User: The target is a carboxypeptidase regulatory-like domain-containing protein from Planctomycetaceae.
Target sequence: MYLMSRQFCFMAIMLGASLCLPACSQQTGPERFRVSGTVTYEGEPVPAGSISFEPDSSKGNSGPGTLVEIHDGKFDTGTRKGVIEGAMIARIIGYDGVKLPESDLGKTIFPQKSVSLELPAEDSTQDIELTADK
Starting nanobody, numbered sequentially along the chain: QVQLVESGGGLVQPGGSLRLSCAASGFISSFYYMGWYRQAPGKQRELVARFTRRGGIEYADSVKGRFTISGDNAKNTVYLQMNSLKPEDTAVYYCNAVPFPSGEPDQLDQYWGQGTQVTVSS

The two are predicted to dock like this:
Amino acid sequence: MYLMSRQFCFMAIMLGASLCLPACSQQTGPERFRVSGTVTYEGEPVPAGSISFEPDSSKGNSGPGTLVEIHDGKFDTGTRKGVIEGAMIARIIGYDGVKLPESDLGKTIFPQKSVSLELPAEDSTQDIELTADK
Amino acid sequence: QVQLVESGGGLVQPGGSLRLSCAASGFISSFYYMGWYRQAPGKQRELVARFTRRGGIEYADSVKGRFTISGDNAKNTVYLQMNSLKPEDTAVYYCNAVPFPSGEPDQLDQYWGQGTQVTVSS
Repeated sequence: MYLMSRQFCFMAIMLGASLCLPACSQQTGPERFRVSGTVTYEGEPVPAGSISFEPDSSKGNSGPGTLVEIHDGKFDTGTRKGVIEGAMIARIIGYDGVKLPESDLGKTIFPQKSVSLELPAEDSTQDIELTADK
Repeated sequence: QVQLVESGGGLVQPGGSLRLSCAASGFISSFYYMGWYRQAPGKQRELVARFTRRGGIEYADSVKGRFTISGDNAKNTVYLQMNSLKPEDTAVYYCNAVPFPSGEPDQLDQYWGQGTQVTVSS
């Protein structure tokens, strides 16, 4: 369990004239890995949308969630953002990508979907194929 | 770290209205997304309404025309005005925020509130 970096700053101030900061508890979370891949609905690339990766607590996983955007049927969390390993529920929202006055992404093209995944402890490719039944 | 606190839930009759509030606290400069999800018993959590990073608003089809999301940047607060409520709107409503990376090592991708119960029944 790690402490937030802001606590280190407050602790140093509270110590007054001694400017030698203690070895601060390092803020951290579980290691994250790059996840990339494709998203299709009924065989067609999802034009726009988002994937929310949430640890599946029903299978014993826990930790931070990650959201990534879908562009032209593809997603990539990149090297600075990542997803923790383990059992995940991926919640997918897809749009037709046809800009409207009140929405840059257009209209939804399917009811929101959830997909169970098992993510490895390394960078990976996850190709997500959605259908009307799933 | 970011903390989200929902309020405004309760019991209402069909056709009634409620206004939910979500106050965000902690050190954040802006949001990629901020909005509302809901989870009915035995169902998956689903998007209700959210602001997007390009200033857009996204609504679930089931709430369009009845619900309105709004915000108060000075109070770091997002609201959900729910009109013409139906029994199918009964759920725990969760505030969700996805902040822009601020350079803080502890900035996580998503934050959730504890939820506020909305019950629509006669």

Reply: All structures and binding effects here are computed predictions, not measurements.

User: The first design makes R53S and R54G in the binder's CDR2. The start has no reliable pose, so neither arginine has known contacts. Is the variant predicted to bind worse?

Reply: Yes, worse, so the start remains the running best. The pose stays uncertain, leaving no contacts to explain the drop.

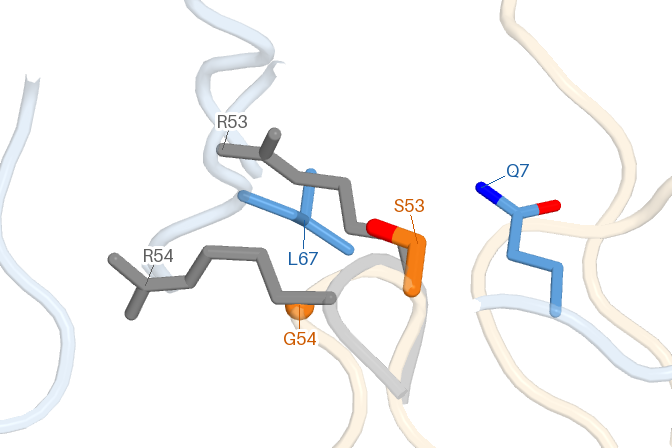
R53S and R54G near target Q7 and L67, with the old binder overlaid on the new pose, old side chains gray, new ones orange and target residues blue. These views use one predicted model apiece and draw its polar contacts as dashes; the text goes by what most predictions agree on, which may be fewer bonds.

User: E58L replaces a CDR2 glutamate, also without known partners. Is predicted binding better, worse or the same?

Reply: Worse. The mutation trades a charge for a hydrophobic group, but without a dependable pose the cause is unclear.

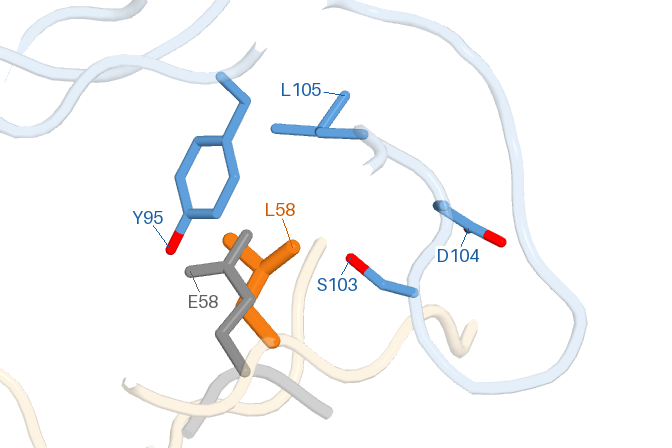
E58L with target Y95, S103, D104 and L105.

User: Is R53S paired with D106E in CDR3, where contacts are likewise unknown, expected to bind worse?

Reply: Yes, worse, and the placement is still unresolved. Both designs containing R53S fall behind, but neither tests it alone.

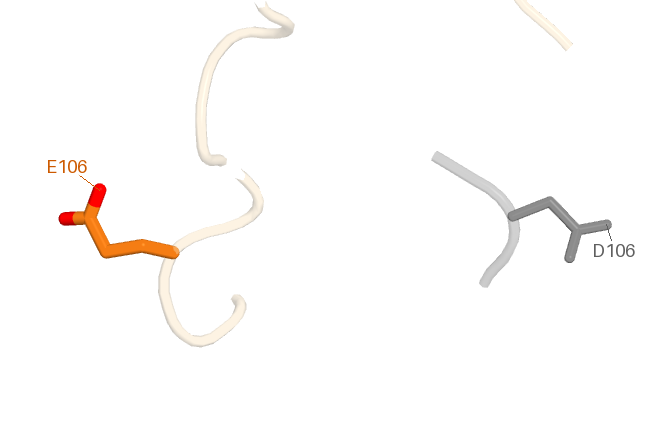
D106E, with the old binder overlaid on the new pose and no target residue close enough to draw.

User: G26H changes a CDR1 glycine with no established contacts. Does it improve or worsen predicted binding?

Reply: It worsens it. Histidine restricts the backbone more than glycine does, though no trustworthy pose emerges to show whether that matters.

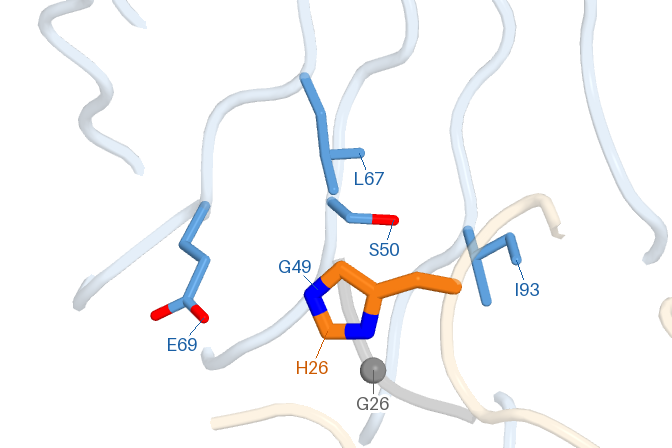
G26H near target G49, S50, L67, E69 and I93, with the old binder overlaid on the new pose.

User: L108Y and Q110T change two CDR3 residues without known partners. Is the pair a predicted gain in affinity?

Reply: Yes, a large one, and it becomes the running best. A defined pose appears, with binder Y108 and T110 making backbone-to-backbone hydrogen bonds to target L67 and G65, respectively. T110 also hydrogen-bonds to target E54 and rests against G65, T66 and L67. CDR3 seems to pair with an exposed strand edge, a shape that tyrosine and threonine both favor. Neither mutation can take sole credit.

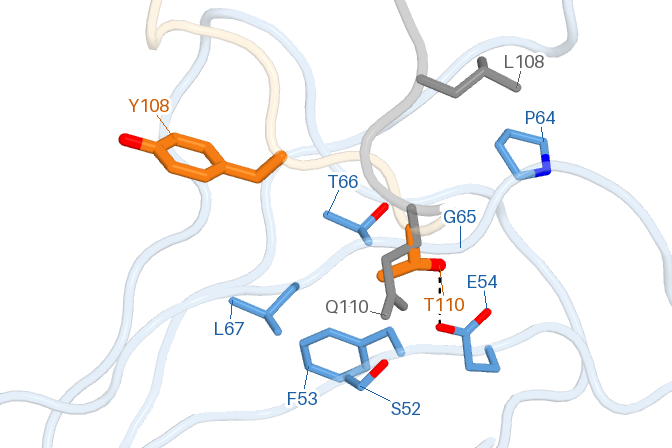
L108Y and Q110T with target S52, F53, E54 and P64 through L67.

User: T110H replaces that threonine, which lies along target G65 to L67 and bonds to E54. Is the variant predicted to be worse than the running best?

Reply: Yes, far worse, and the pose becomes uncertain again. The histidine ring probably cannot reproduce threonine's combination of a compact fit and a well-placed hydroxyl.

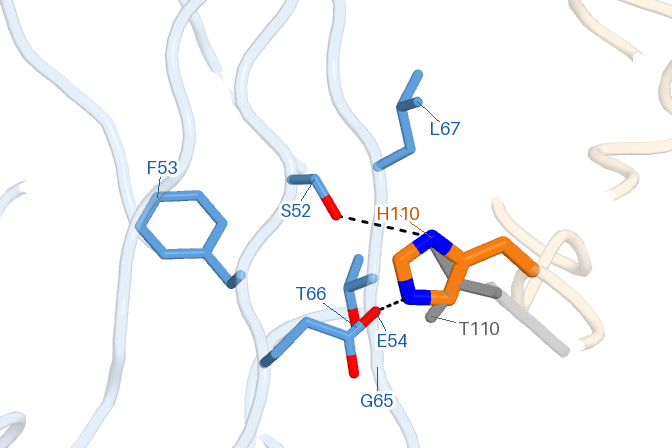
T110H with target S52, F53, E54, G65, T66 and L67.

User: D109Y changes the neighboring aspartate, which forms salt bridges with target R32 and K81. Is predicted binding better, worse or the same?

Reply: Much worse, with no reliable pose. Tyrosine is bulky and uncharged, so the likely cost is the lost attraction to those two positive side chains.

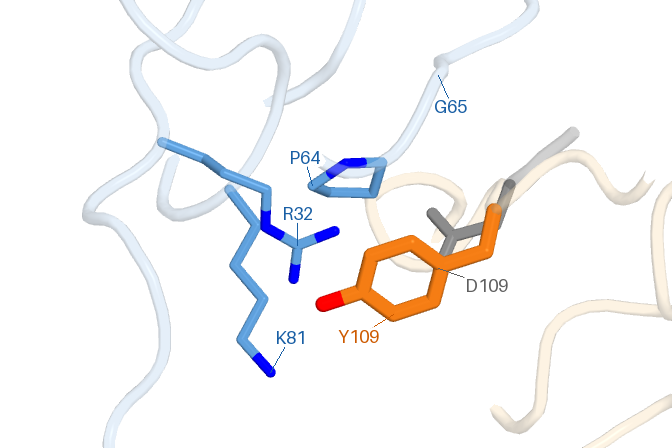
D109Y with target R32, P64, G65 and K81.

User: In CDR2, R50 hydrogen-bonds to target S50 and Y95. Is the R50I variant expected to bind worse?

Reply: No, better, and it becomes the running best. I50 only grazes target I93. Elsewhere, binder Y32 gains packing on target L67, and binder Y37 packs against and hydrogen-bonds to target Q112. Binder Q44 loses its contact with target S114, and binder L47 its packing on I93 and backbone bond to Q112. A shorter, uncharged residue may let the surrounding surfaces settle together more favorably.

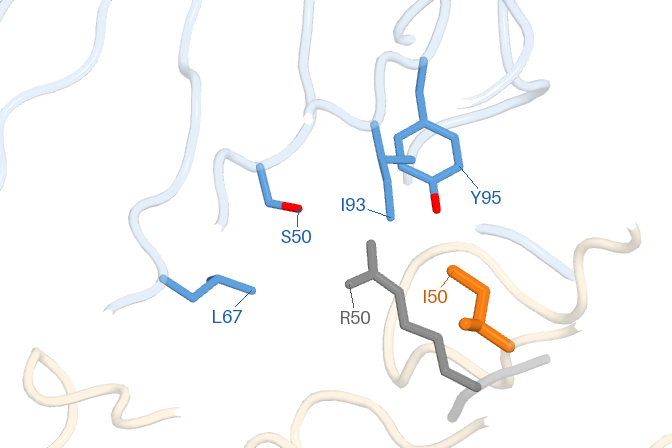
R50I with target S50, L67, I93 and Y95.

User: D109G and T110K replace the aspartate bridging target R32 and K81 and the threonine bonded to target E54 and G65. Do they improve or worsen predicted binding?

Reply: They worsen it greatly, and no convincing pose remains. Lysine could in principle pair with E54, but the design removes both the negative charge and the compact threonine. Their separate costs are unknown.

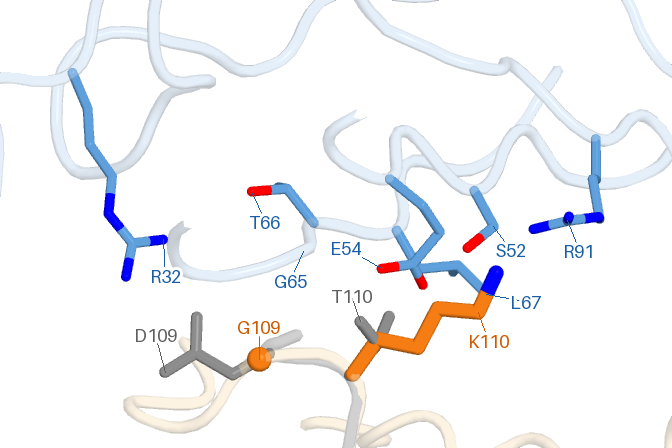
D109G and T110K, overlaid on the earlier pose, with target R32, S52, E54, G65, T66, L67 and R91.

User: G56 in CDR2 just brushes target E102, while T110 sits against target E54 and G65 to L67. Is G56S with T110G a predicted gain in affinity?

Reply: No, predicted affinity falls sharply and the placement becomes unreliable. Glycine offers neither threonine's hydroxyl nor its packing, a plausible cause, although G56S may contribute.

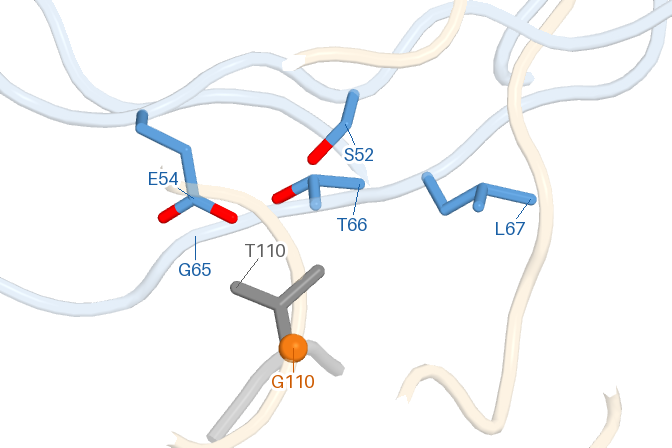
T110G, overlaid on the earlier pose, with target S52, E54, G65, T66 and L67.

User: D109S puts serine in place of the aspartate paired with target R32 and K81. Is it predicted to be worse than the running best?

Reply: Yes, far worse. S109 makes only glancing contact with target R32 and G65, and binder Q107 leaves K81. Binder Y32, T52 and Y108 pick up contacts with target S50, Y95 and K81, respectively, without compensating. Since even a small polar replacement fares badly, the negative charge appears to be what matters.

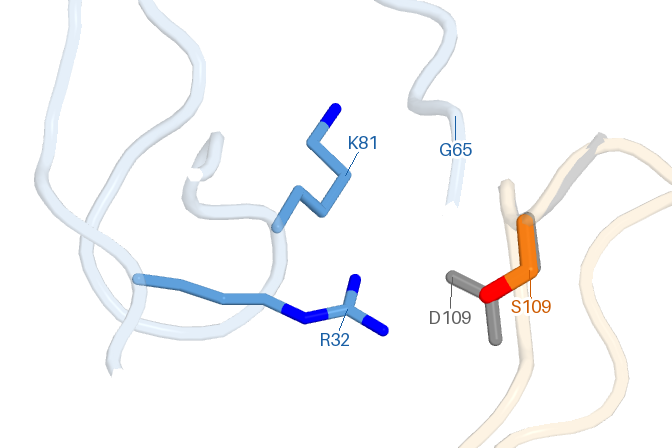
D109S with target R32, G65 and K81.

User: Next come R54G and T110M. Binder R54 packs on target L105 and shares a backbone hydrogen bond with D104, while T110 holds target E54 and G65 to L67. Is predicted binding better, worse or the same?

Reply: Far worse, and the pose shifts. Binder G54 merely skims target S103. M110 packs against target S52, G65 and T66 but makes neither of threonine's hydrogen bonds. Binder Y37 loses its packing on target Q112, and binder E58 moves there from target T108. Weakened anchoring in either loop could be responsible.

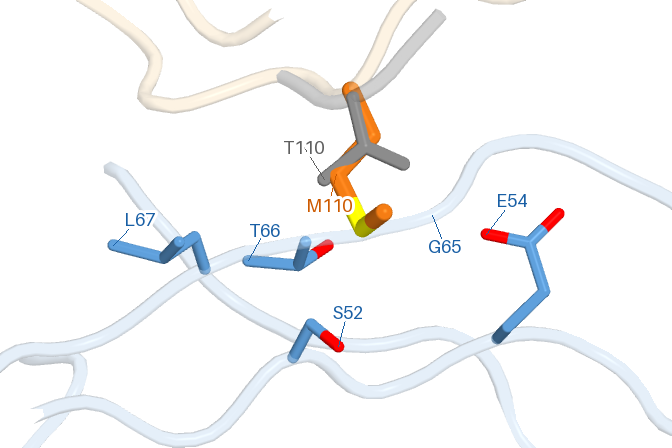
T110M with target S52, E54, G65, T66 and L67.

User: G55 in CDR2 lightly touches target Y95, E102 and S103. Is the G55Q variant expected to bind worse?

Reply: No, about equally, so the running best stands. Q55 packs against target Y95, S103 and L105, and hydrogen-bonds to S103 and the backbone of D104, L105 and G106. Binder E58 loses its packing on target T108. The new bonds may only repay the cost of shedding water and immobilizing a flexible side chain.

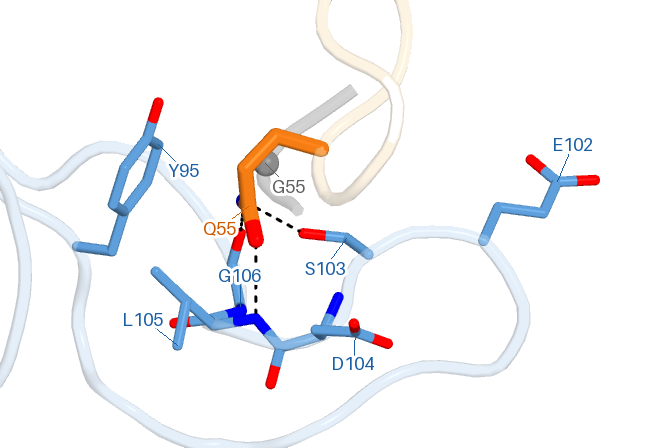
G55Q with target Y95 and E102 through G106.

User: Y32 in CDR1 packs on target L67 and E69 and hydrogen-bonds to E69, and V98 in CDR3 also touches L67. Does Y32F with V98M improve or worsen predicted binding?

Reply: It worsens it greatly. F32 has no lasting target contact, while M98 still meets L67. The missing hydroxyl may let the ring drift, or the longer methionine may displace it; the pair cannot distinguish these explanations.

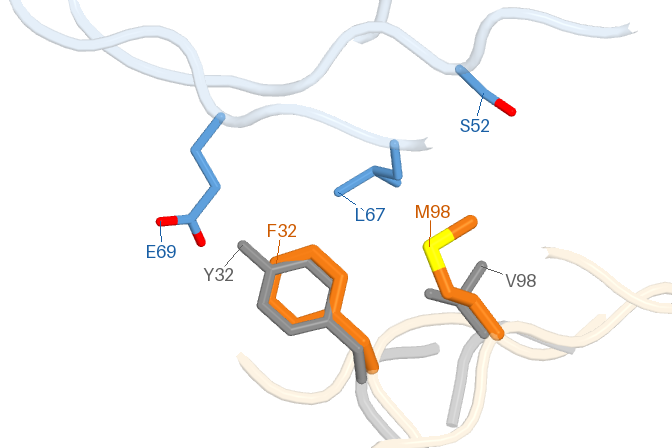
Y32F and V98M with target S52, L67 and E69.

User: Q107 in CDR3 leans on target K81. Is Q107M a predicted gain in affinity?

Reply: No, predicted affinity is about unchanged, and the mutation is not kept. Methionine also packs on K81, suggesting that glutamine's amide adds little. Binder Y32 gains contact with target S50 and loses its hydrogen bond to E69, so that bond looks dispensable here.

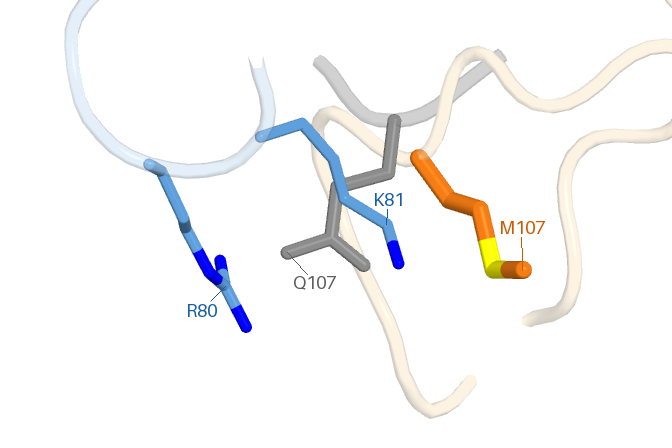
Q107M with target R80 and K81.

User: Q107T puts threonine in place of the same glutamine resting on target K81. Is it predicted to be worse than the running best?

Reply: No, it is far better and becomes the running best. T107 packs on target T77 and K81 and hydrogen-bonds to the T77 backbone. Binder E104 now touches target K81, D106 packs on target E69, and Y108 hydrogen-bonds to E69. Binder Y32 loses its bond to E69, and V98 leaves L67. A short, branched side chain with a hydroxyl seems to seat CDR3 in a way the longer glutamine and methionine cannot.

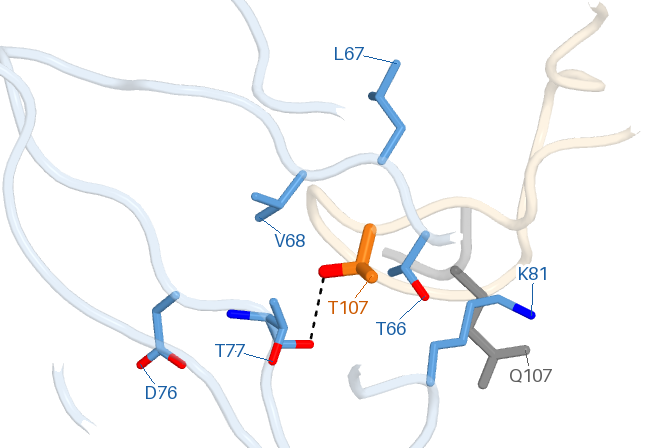
Q107T near target T66, L67, V68, D76, T77 and K81, with the old binder overlaid on the new pose.

User: Which design is best overall?

Reply: The one carrying R50I, Q107T, L108Y and Q110T. It is predicted to bind far better than the start, with a confidently modelled interface.
Final sequence: QVQLVESGGGLVQPGGSLRLSCAASGFISSFYYMGWYRQAPGKQRELVAIFTRRGGIEYADSVKGRFTISGDNAKNTVYLQMNSLKPEDTAVYYCNAVPFPSGEPDTYDTYWGQGTQVTVSS

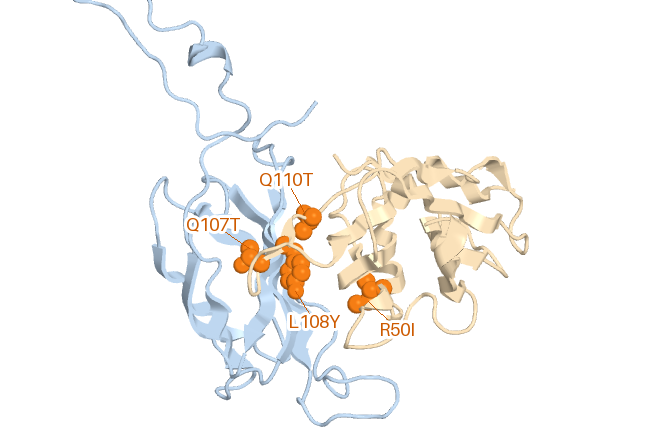
The final complex, with the target pale blue, the binder pale orange and side chains that differ from the start as orange spheres.

User: What does this target want from a binder?

Reply: The predictions favor a CDR3 that pairs backbone to backbone with target G65, L67 and E69, through binder positions 110, 108 and 106. They favor threonine at 107 to reach target T77, aspartate at 109 to bridge target R32 and K81, and threonine at 110 to bond with target E54. Binder Y108 covers target L67 and E69, though its benefit is never isolated. Binder E104 adds a salt bridge to target R80, and binder W112 also bonds to target E54.

Around that core, the modelled interface has binder Y32 on target L67 and E69, binder Y37 and L47 on target Q112, binder R54 along target S103 to L105, and binder E58 on target T108. At binder position 50, beside target I93, isoleucine is preferred to arginine.

The predictions argue against removing the charge at 109, putting larger residues or glycine at 110, and combining Y32F with V98M. Extra hydrogen bonds alone, as with G55Q, need not improve predicted binding.